A tyrosine on one of the target's helices sat in the middle of this binding site, with an arginine, a lysine and several threonines nearby. The target was a transcriptional regulator of the PadR-like family from Bacillota, possibly just one domain of it, and the binder was an antibody Fv.

Target sequence: MNELILKKYIPMTETTYYTLLALNEPRHGYAIMQFISELTQKRIQMGTGTLYTMLGRLVEDRLIKIVSQDSVKKVYHITEEGNELIKMEIDRLTHQLENGEQIYGK

Starting design: VH: QVQLVQSGAEVKKPGSSVKVSCKASGYNILDYITEWVRQAPGQGLEWMGIIVPWDDFADYNQRFKGRVTITADESTSTAYMELSSLRSEDTAVYYCARYASLGTMYLLLWGQGTLVTVSS VL: DIVMTQTPLSLSVTPGQPASISCRSSQSLLDGDGYTLLHWYLQKPGQSPQLLIYEASNRASGVPDRFSGSGSGTDFTLKISRVEAEDVGVYYCMQMLEIPATFGQGTKLEIK

Predicted complex (target, then binder):
């Protein structure tokens, strides 16, 4: 894993985190917004500019790729590197949860 | 040369519609996000809406309450803004503006502006 | 809607002297990825707006280094270290964090 990518994305923002989760399956931009809204029970509702700007950054950093260029819509999908990164973040969050429960759940 | 060239000035009557064009020259309109902004005479800038052309998706300032439609045409590399049910307070210069690049959120390239005058 | 408030609304400056324009937002402009979505534009007389500063503090290409932006959260400042005649026009701050994007009222800069 590239160290510059690790510094840029770990700890991961919520918007990046849920976008990578949504792209575990191929999706076009509007479908990503709908998936995240439904998954989080409307807690996270991403704006159009924010989503598409982030998609551009994730493609540039090779964490997602465009897998279909139908003349109407771009379809995005997580890459192997993106999968590695999301798993690292999940591990980080798991340890954070465990530490918090140790102090507050005793 | 990369630029946005807008259609010419228009004089309209109240209750009619206007459709302003914004032609991308030197690049493909489908590769960038475009926004529309207007400026009434002697006034500040007012955001109207945004289009993501490759997903055929647009979003609007609610103050216009469905009077604005923003579209893009791949074959002519042109974005359009249509404002319906015109009122005298819609008299303004209308600008299209493009994001600097995909992955940024600021407007870099601006059209020259289109004056729309609404008078009876 | 995020309200953007500029002060002053009008500024008259002797050439060679500094100028400072303030912009305040009704809420933080920091996005979920750590970017501050506050930009500064100059509209010279009879022209379209042109980008000066993006993301609070970055000069756009071709903008002289006498222009600088600073601030974070809700309070932002544009500074011109030495005002020149070509700097006349109206300066706008703009937020792009939330739809609708909104602008400050504008600050008109004139030469004394």
């Amino acid at each position: 894993m590239n160290e510059l990518i690790l510094k840029k994305y770990i700890p991961m923002t919520e918007t990046t985190y849920y976008t990578l989760l949504a792209l575990n399956e191929p999706r076009h931009g509007y479908a990503i917004m709908q998936f995240i809204s439904e998954l989080t029970q409307k807690r996270i509702q991403m704006g159009t500019g924010t989503l598409y700007t982030m998609l551009g950054r994730l493609v540039e950093d090779r964490l997602i790729k465009i897998v279909s260029q139908d003349s109407v819509k771009k379809v995005y999908h997580i890459t192997e590197e993106g999968n590695e990164l999301i798993k690292m973040e999940i591990d980080r969050l798991t340890h954070q949860l465990e530490n918090g429960e140790q102090i507050y759940g005793k | 040369q990369v630029q946005l060239v807008q259609s010419g000035a228009e004089v309209k009557k109240p209750g009619s519609s206007v459709k302003v064009s914004c032609k991308a020259s030197g690049y493909n309109i489908l590769d960038y996000i475009t926004e529309w902004v207007r400026q009434a005479p002697g006034q500040g800038l007012e955001w109207m809406g945004i289009i993501v052309p490759w997903d055929d998706f647009a979003d609007y300032n609610q103050r216009f309450k469905g009077r604005v439609t923003i579209t893009a045409d791949e074959s002519t590399s042109t974005a359009y803004m249509e404002l319906s049910s015109l009122r005298s307070e819609d008299t303004a210069v209308y600008y299209c503006a493009r994001y600097a690049s995909l992955g940024t959120m600021y407007l870099l390239l601006w059209g020259q502006g289109t004056l729309v005058t609404v008078s009876s | 809607d995020i309200v953007m408030t500029q002060t002053p609304l009008s500024l008259s400056v002797t050439p060679g002297q500094p100028a400072s324009i303030s912009c305040r937002s009704s809420q933080s402009l920091l996005d979920g990825d750590g970017y501050t979505l506050l930009h500064w534009y100059l509209q010279k007389p009879g022209q379209s707006p042109q980008l000066l500063i993006y993301e609070a503090s970055n000069r756009a290409s071709g903008v002289p280094d006498r222009f600088s932006g600073s601030g974070s959260g809700t309070d932002f400042t544009l500074k011109i270290s030495r005002v020149e005649a070509e700097d006349v026009g109206v300066y706008y701050c703009m937020q792009m964090l939330e739809i609708p994007a909104t602008f400050g009222q504008g600050t008109k800069l004139e030469i004394k």

All structures were predicted, and their binding outcomes were computed rather than measured. Positions are numbered sequentially along each chain, not by an antibody scheme.

In the starting model, VH I33, V52, W54 and D55 surrounded that tyrosine, target Y52. CDR-H3 ran along the target helix from G49 to R57, while CDR-L1 reached target T13, T16 and R57. This was the first working design, and each step was compared with the working design of the time.

## Step 1: VH 54 and 55, VL 55

VH W to P at position 54, VH D to F at position 55 and VL E to D at position 55 together gave a far poorer predicted binder. VH W54 had rested against target Y52 and K74, and VH D55 had hydrogen-bonded to target Y52 and the G29 backbone. VL E55 had only grazed target R57. The variant could not be placed reliably. Losing the large ring and the carboxylate from CDR-H2 probably hurt, but the substitutions could not be judged separately.

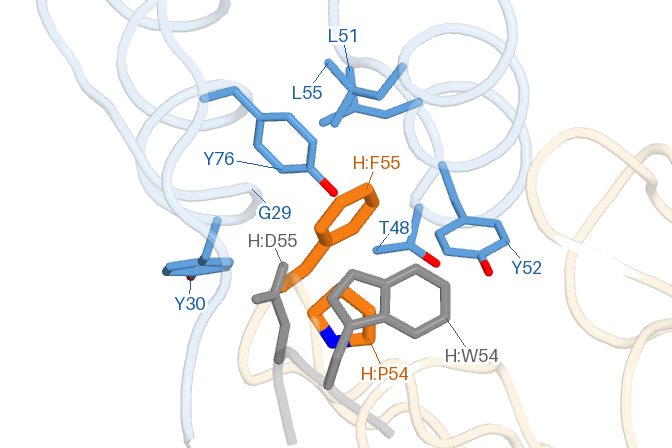
VH W to P at position 54 and D to F at position 55, with old side chains gray, new ones orange, and target residues including G29, Y30 and Y52 blue. Each close-up shows one of several predicted models, with close polar atoms joined by dashes; only those that persist from model to model count as bonds in the text.

## Step 2: VH 54

With VH W to M at position 54, predicted affinity decreased. No dependable binding orientation emerged, so the new contacts were unknown. Methionine is hydrophobic and flexible, but it probably could not replace the flat face that tryptophan had offered to target Y52 and K74.

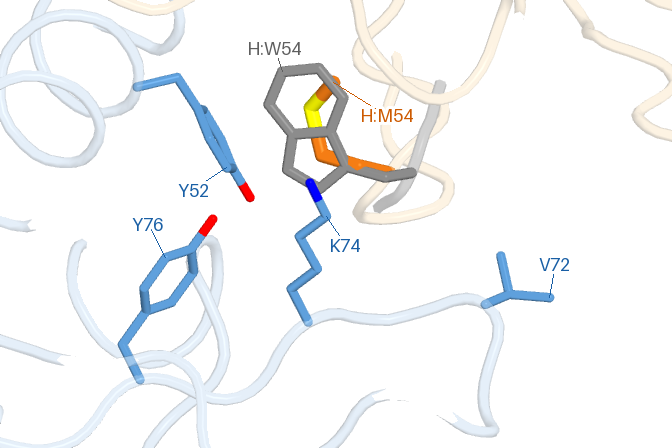
VH W to M at position 54, with target Y52, V72, K74 and Y76.

## Step 3: VH 102

VH L to I at position 102 left predicted affinity about the same. Both isomers lay against target G56, where the lack of a side chain exposes the helix surface. The position of the branch seemed to matter little to this CDR-H3 contact, and the working design kept leucine.

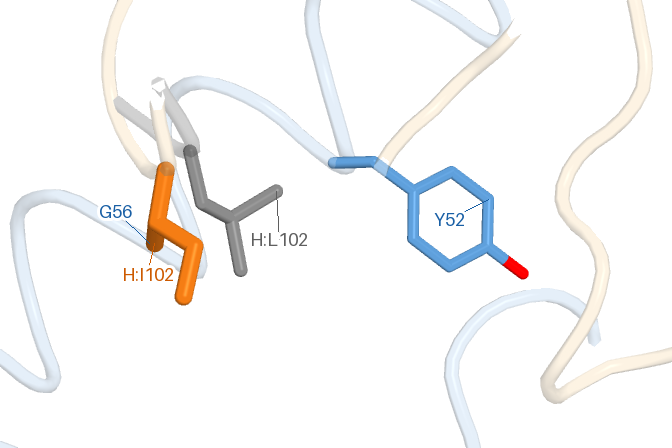
VH L to I at position 102, beside target Y52 and G56.

## Step 4: VH 50

VH I to H at position 50 was disfavored by the calculation. The isoleucine, in CDR-H2, had made only marginal contact with target G49, and the variant's placement was uncertain, so the contacts did not explain the result. A polar ring may have disturbed the antibody's own packing.

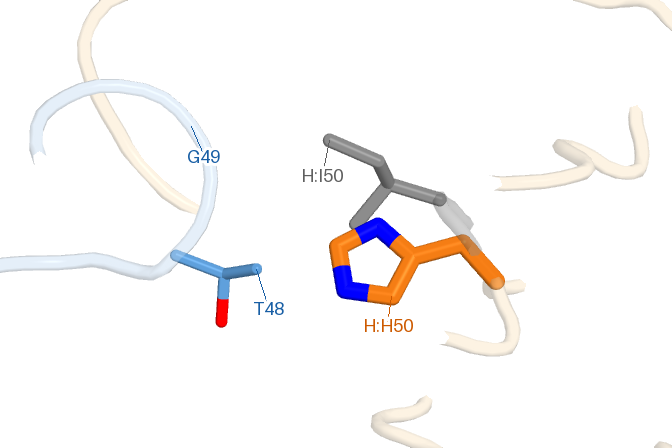
VH I to H at position 50, near target T48 and G49.

## Step 5: VL 35

The variant with VL Y to W at position 35 was predicted to bind more weakly. This CDR-L1 tyrosine had lain against target R57, a common pairing of an aromatic ring with a cationic side chain. Tryptophan can pair with arginine too, so its extra bulk or missing hydroxyl may have been the problem, though the model was too uncertain to show it.

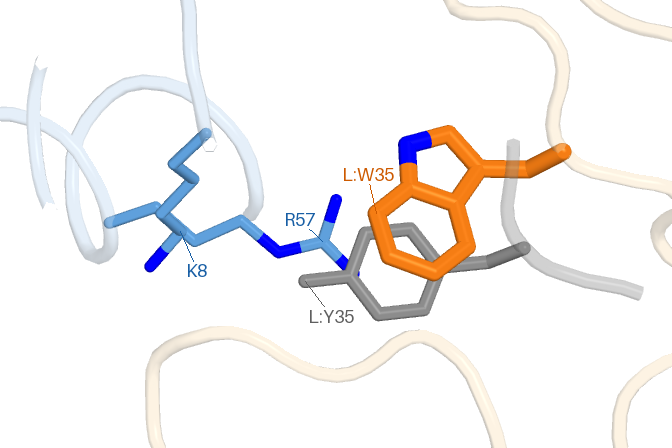
VL Y to W at position 35, with target K8 and R57.

## Step 6: VH 55 and 102, VL 33

After VH D to Y at position 55, VH L to M at position 102 and VL D to L at position 33, predicted affinity decreased sharply. VH D55 had hydrogen-bonded to target G29 and Y52, and VH L102 had covered target G56. VL D33 had formed hydrogen bonds to target T13 and T16 and a salt bridge to R57. No trustworthy complex was obtained. Removing carboxylates from separate polar patches was a plausible cause, although none of the substitutions was isolated.

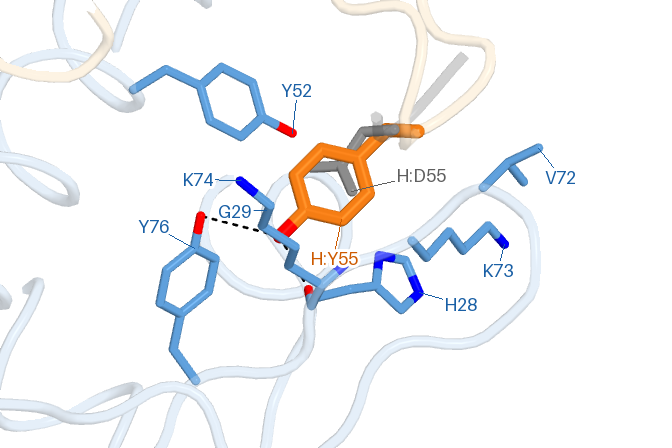
VH D to Y at position 55, with target residues including H28, G29, Y52 and K74.

## Step 7: VH 54

VH W to L at position 54 produced a much poorer predicted binder, with no well-defined position on the target. As with methionine, hydrophobic character alone seemed insufficient. Leucine was probably too short to span target Y52 and K74 as the indole ring had.

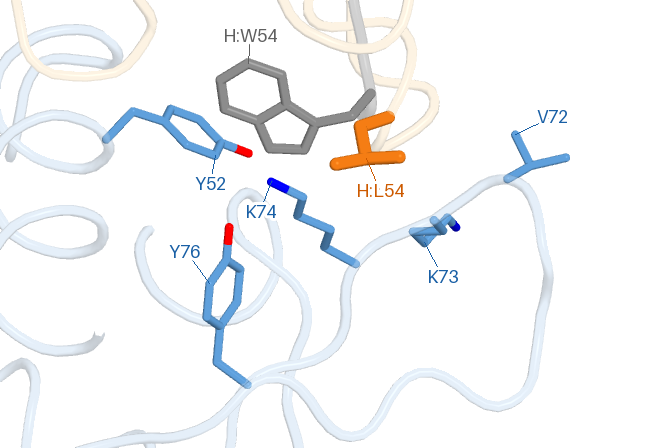
VH W to L at position 54, among target Y52, V72, K73, K74 and Y76.

## Step 8: VL 55

VL E to K at position 55 decreased predicted affinity. The CDR-L2 glutamate had only brushed target R57, but charges act beyond direct contact, so lysine may have turned an attraction into a repulsion. The variant's own contacts could not be assigned with confidence.

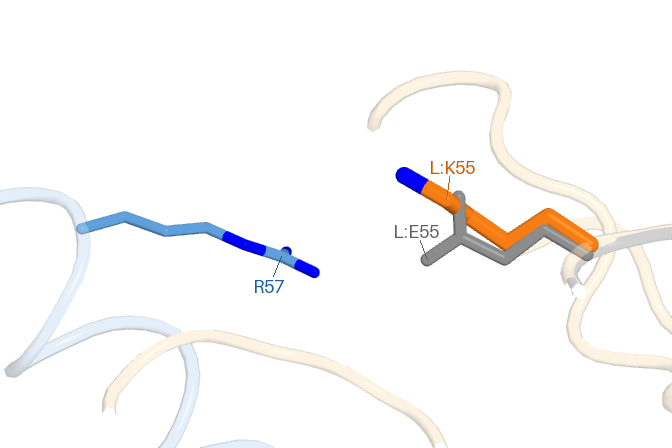
VL E to K at position 55 near target R57, with the variant laid onto the earlier design's pose.

## Step 9: VH 52 and 54, VL 96

Combining VH V to I at position 52, VH W to Y at position 54 and VL M to R at position 96 made little difference to predicted affinity. VH I52 kept valine's contact with target Y52. VH Y54 no longer packed against that tyrosine, but it stayed on target K74 and formed a backbone-to-backbone hydrogen bond with it. VL R96 hydrogen-bonded to target T48, whereas methionine had made no lasting contact.

Elsewhere, VH D55 gained packing against target G29, VH F57 lost target M33, and VH T104 and M105 lost their contacts with target T53. Gains and losses may have cancelled. Another aromatic ring at VH 54 appeared tolerable, at least in this company, but none of these substitutions was carried forward.

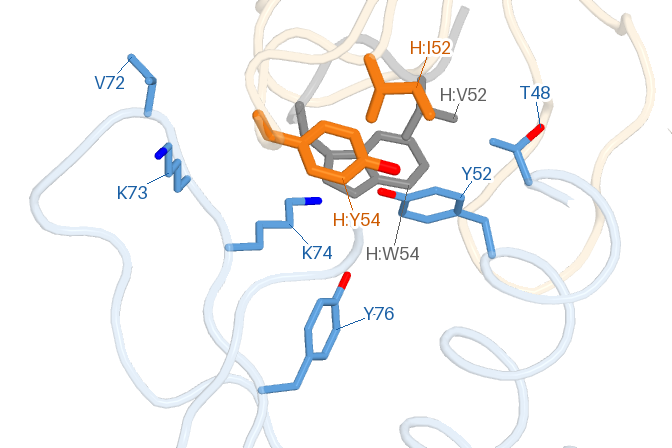
VH W to Y at position 54 and V to I at position 52, with target residues including T48, Y52 and K74.

## Step 10: VH 54

VH W to V at position 54 was strongly disfavored by the calculation, and no reliable complex formed in the model. Small, branched valine presumably left empty much of the space that tryptophan had filled beside target Y52 and K74. The starting sequence remained the working design.

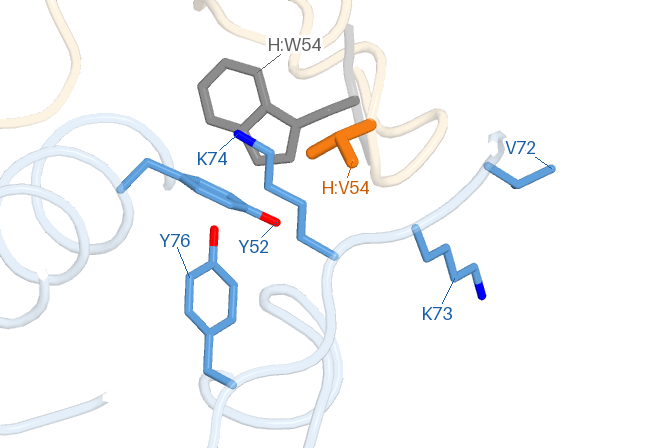
VH W to V at position 54, with target Y52, V72, K73, K74 and Y76.

## Step 11: VH 103

With VH G to A at position 103, the antibody was predicted to bind more tightly. The backbone hydrogen bond to target R57 survived, and the new methyl group added packing against the same arginine. VH L102 loosened from target G56, and VH T104 lost its backbone hydrogen bond to target T53. The added packing, perhaps helped by a less flexible CDR-H3, apparently outweighed those losses. VH A103 entered the working design.

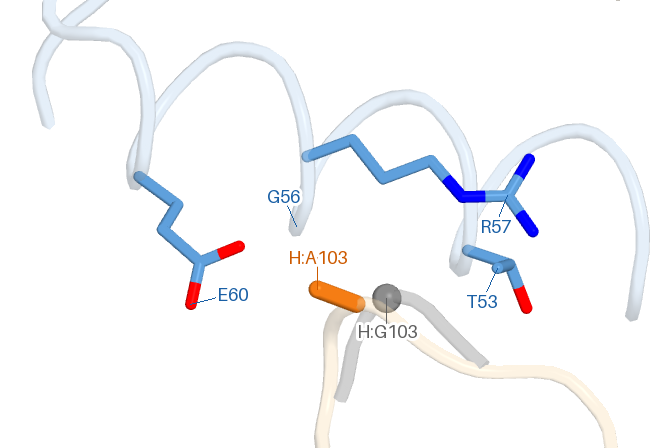
VH G to A at position 103, facing target T53, G56, R57 and E60.

## Step 12: VH 57

VH F to V at position 57 increased predicted affinity. Phenylalanine had contacted target Y30, M33 and T48, whereas valine reached only Y30. Meanwhile, VH D59 gained a hydrogen bond to target T48. The smaller side chain may have given the aspartate access to that threonine, trading nonpolar contact for a suitable polar partner. VH V57 was kept alongside A103.

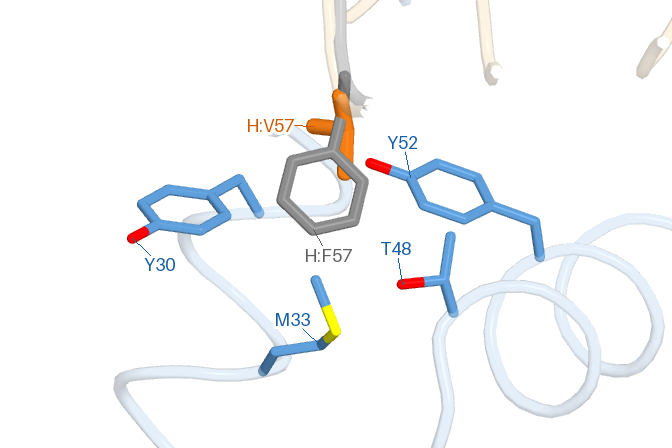
VH F to V at position 57, with target Y30, M33, T48 and Y52.

## Step 13: VH 54

VH W to L at position 54, now made in the updated working design, was predicted to bind far more weakly. This time the contacts could be read: leucine still touched target K74 but had lost target Y52. That supported the idea that an aliphatic side chain could not cover the same surface as tryptophan. Tyrosine had also lost this contact in step 9, but there it came with new hydrogen bonds and other substitutions that may have compensated.

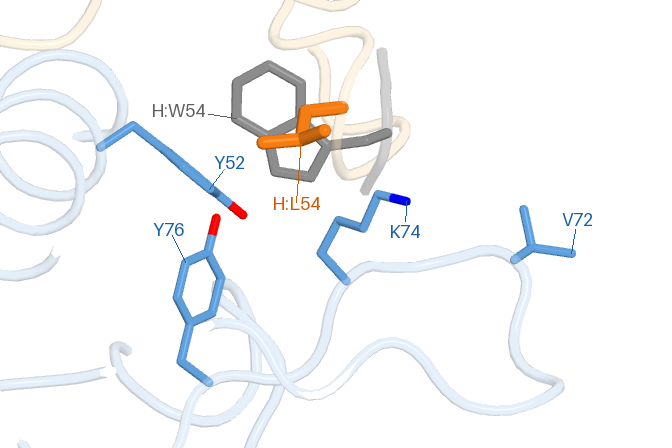
VH W to L at position 54, beside target Y52, V72, K74 and Y76.

## Step 14: VH 105

VH M to N at position 105 made a poorer predicted binder. Methionine had stretched across target G49, T50 and T53, while asparagine only skimmed T53. This shallow stretch of helix probably suited a long nonpolar side chain better than a short amide. VH I33 gained packing against target Y52 and VL D31 a salt bridge to target R57, but these evidently did not make up the difference.

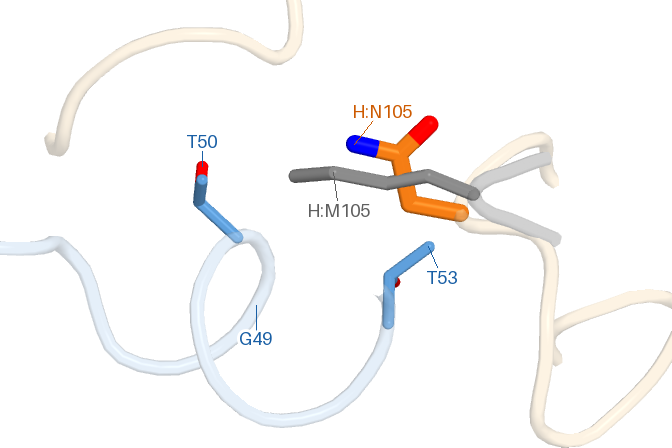
VH M to N at position 105, against target G49, T50 and T53.

## Step 15: VH 99 and 102, VL 33

VH Y to H at position 99, VH L to Q at position 102 and VL D to E at position 33 were jointly favored by the calculation. Both VH positions stayed peripheral. Residue 99 went from grazing target G49 and T53 to grazing only T53, and residue 102 kept its faint contacts with target Y52, T53, G56 and K74.

The clearest change was at VL 33. Glutamate retained aspartate's hydrogen bonds to target T13, T15 and T16, added one to the T16 backbone, and packed against target T13 and M54. Its extra methylene may have seated the carboxylate deeper among the threonines, though the gain could not be assigned to it alone. All three substitutions joined the working design.

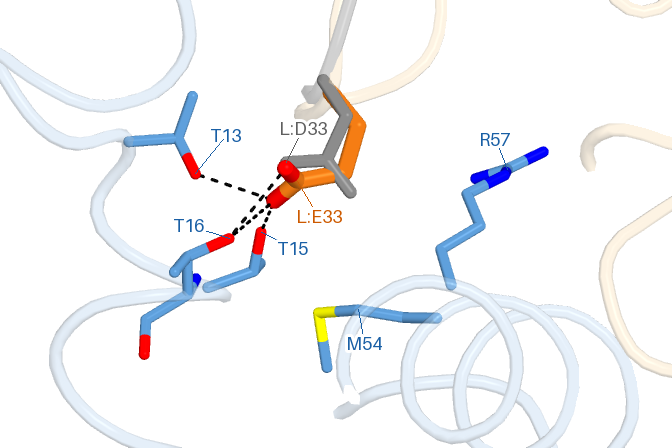
VL D to E at position 33, with target T13, T15, T16, M54 and R57.

## Step 16: VH 52 and 104, VL 35

With VH V to M at position 52, VH T to N at position 104 and VL Y to W at position 35, predicted affinity decreased greatly. VH M52 kept target Y52 and also reached T48. VH N104 brushed target T53 as threonine had, and VL W35 stayed against target R57. VH W54 even gained a backbone hydrogen bond with target K73, while VH Q102 bonded to the target Y52 backbone and packed against G56.

These contacts did not explain the loss. VL W35 was a reasonable suspect, having been disfavored alone in step 5, but the other substitutions may have contributed.

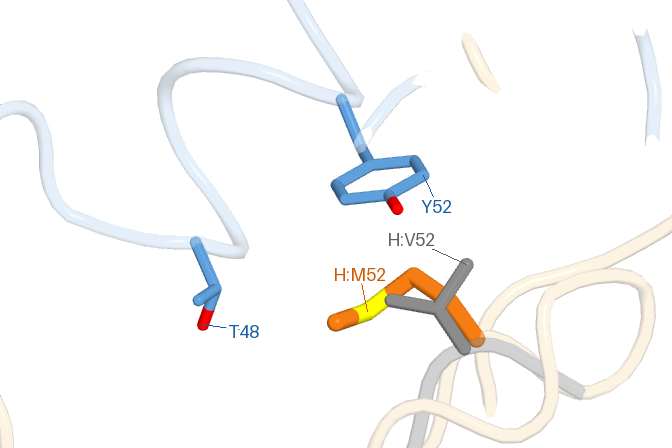
VH V to M at position 52, next to target T48 and Y52.

## Step 17: VH 99

VH H to S at position 99 yielded a far poorer predicted binder. Histidine had only lightly touched target T53, and serine made no consistent contact. VH A103 lost its backbone hydrogen bond to target R57 and settled against G56, while VL D31 gained a salt bridge to target R57. A ring at VH 99, whether tyrosine or histidine, may therefore have supported the shape of CDR-H3. Histidine was retained.

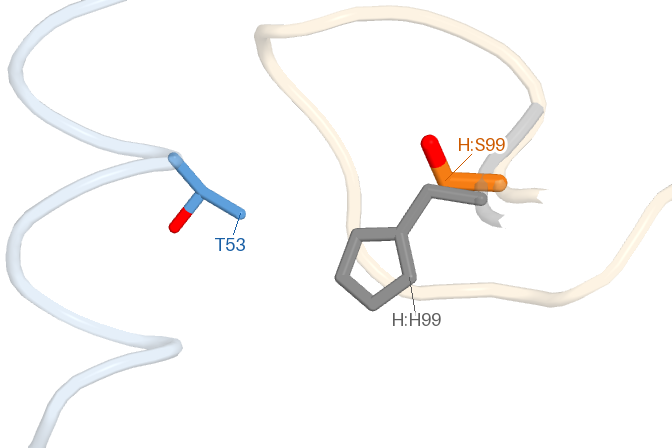
VH H to S at position 99, near target T53.

## The resulting design

The best design overall was the one from step 15, carrying VH V57, H99, Q102 and A103 and VL E33. It was predicted to bind far more tightly than the start, with moderate confidence in the modelled interface.

Final design: VH: QVQLVQSGAEVKKPGSSVKVSCKASGYNILDYITEWVRQAPGQGLEWMGIIVPWDDVADYNQRFKGRVTITADESTSTAYMELSSLRSEDTAVYYCARHASQATMYLLLWGQGTLVTVSS VL: DIVMTQTPLSLSVTPGQPASISCRSSQSLLDGEGYTLLHWYLQKPGQSPQLLIYEASNRASGVPDRFSGSGSGTDFTLKISRVEAEDVGVYYCMQMLEIPATFGQGTKLEIK

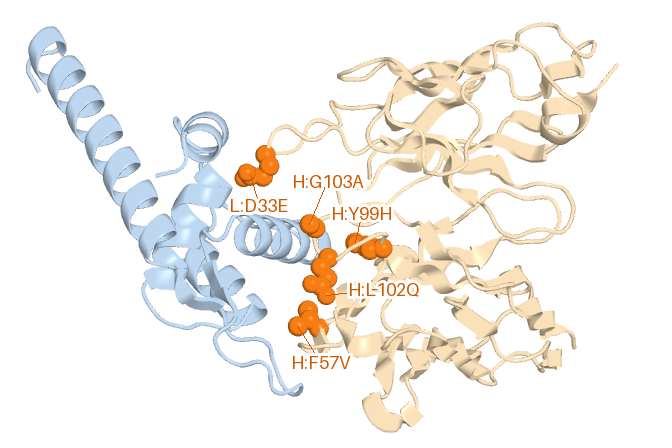
The whole final complex, with the target pale blue, the binder pale orange and the side chains that differ from the start as orange spheres.

Around target Y52, the predictions favored a large aromatic at VH 54, with tryptophan spanning target Y52 and K74. It was flanked by a compact branched residue at VH 52 and by VH D55, which bonded to target Y52 and the G29 backbone. Valine was preferred to phenylalanine at VH 57, with VH D59 engaging target T48. Along the helix, the calculation favored methionine at VH 105 over target G49 and T53, and alanine at VH 103 and tyrosine at VL 35 against target R57. The target's T13, T15 and T16 were best matched by a carboxylate at VL 33, which was glutamate in the best combination. VH 102 appeared comparatively tolerant.

The predictions argued against aliphatic residues at VH 54, a short polar residue at VH 105, tryptophan at VL 35, and combinations that removed the carboxylates at VH 55 or VL 33. They also disfavored histidine at VH 50, serine at VH 99 and lysine at VL 55, even though those positions scarcely met the target.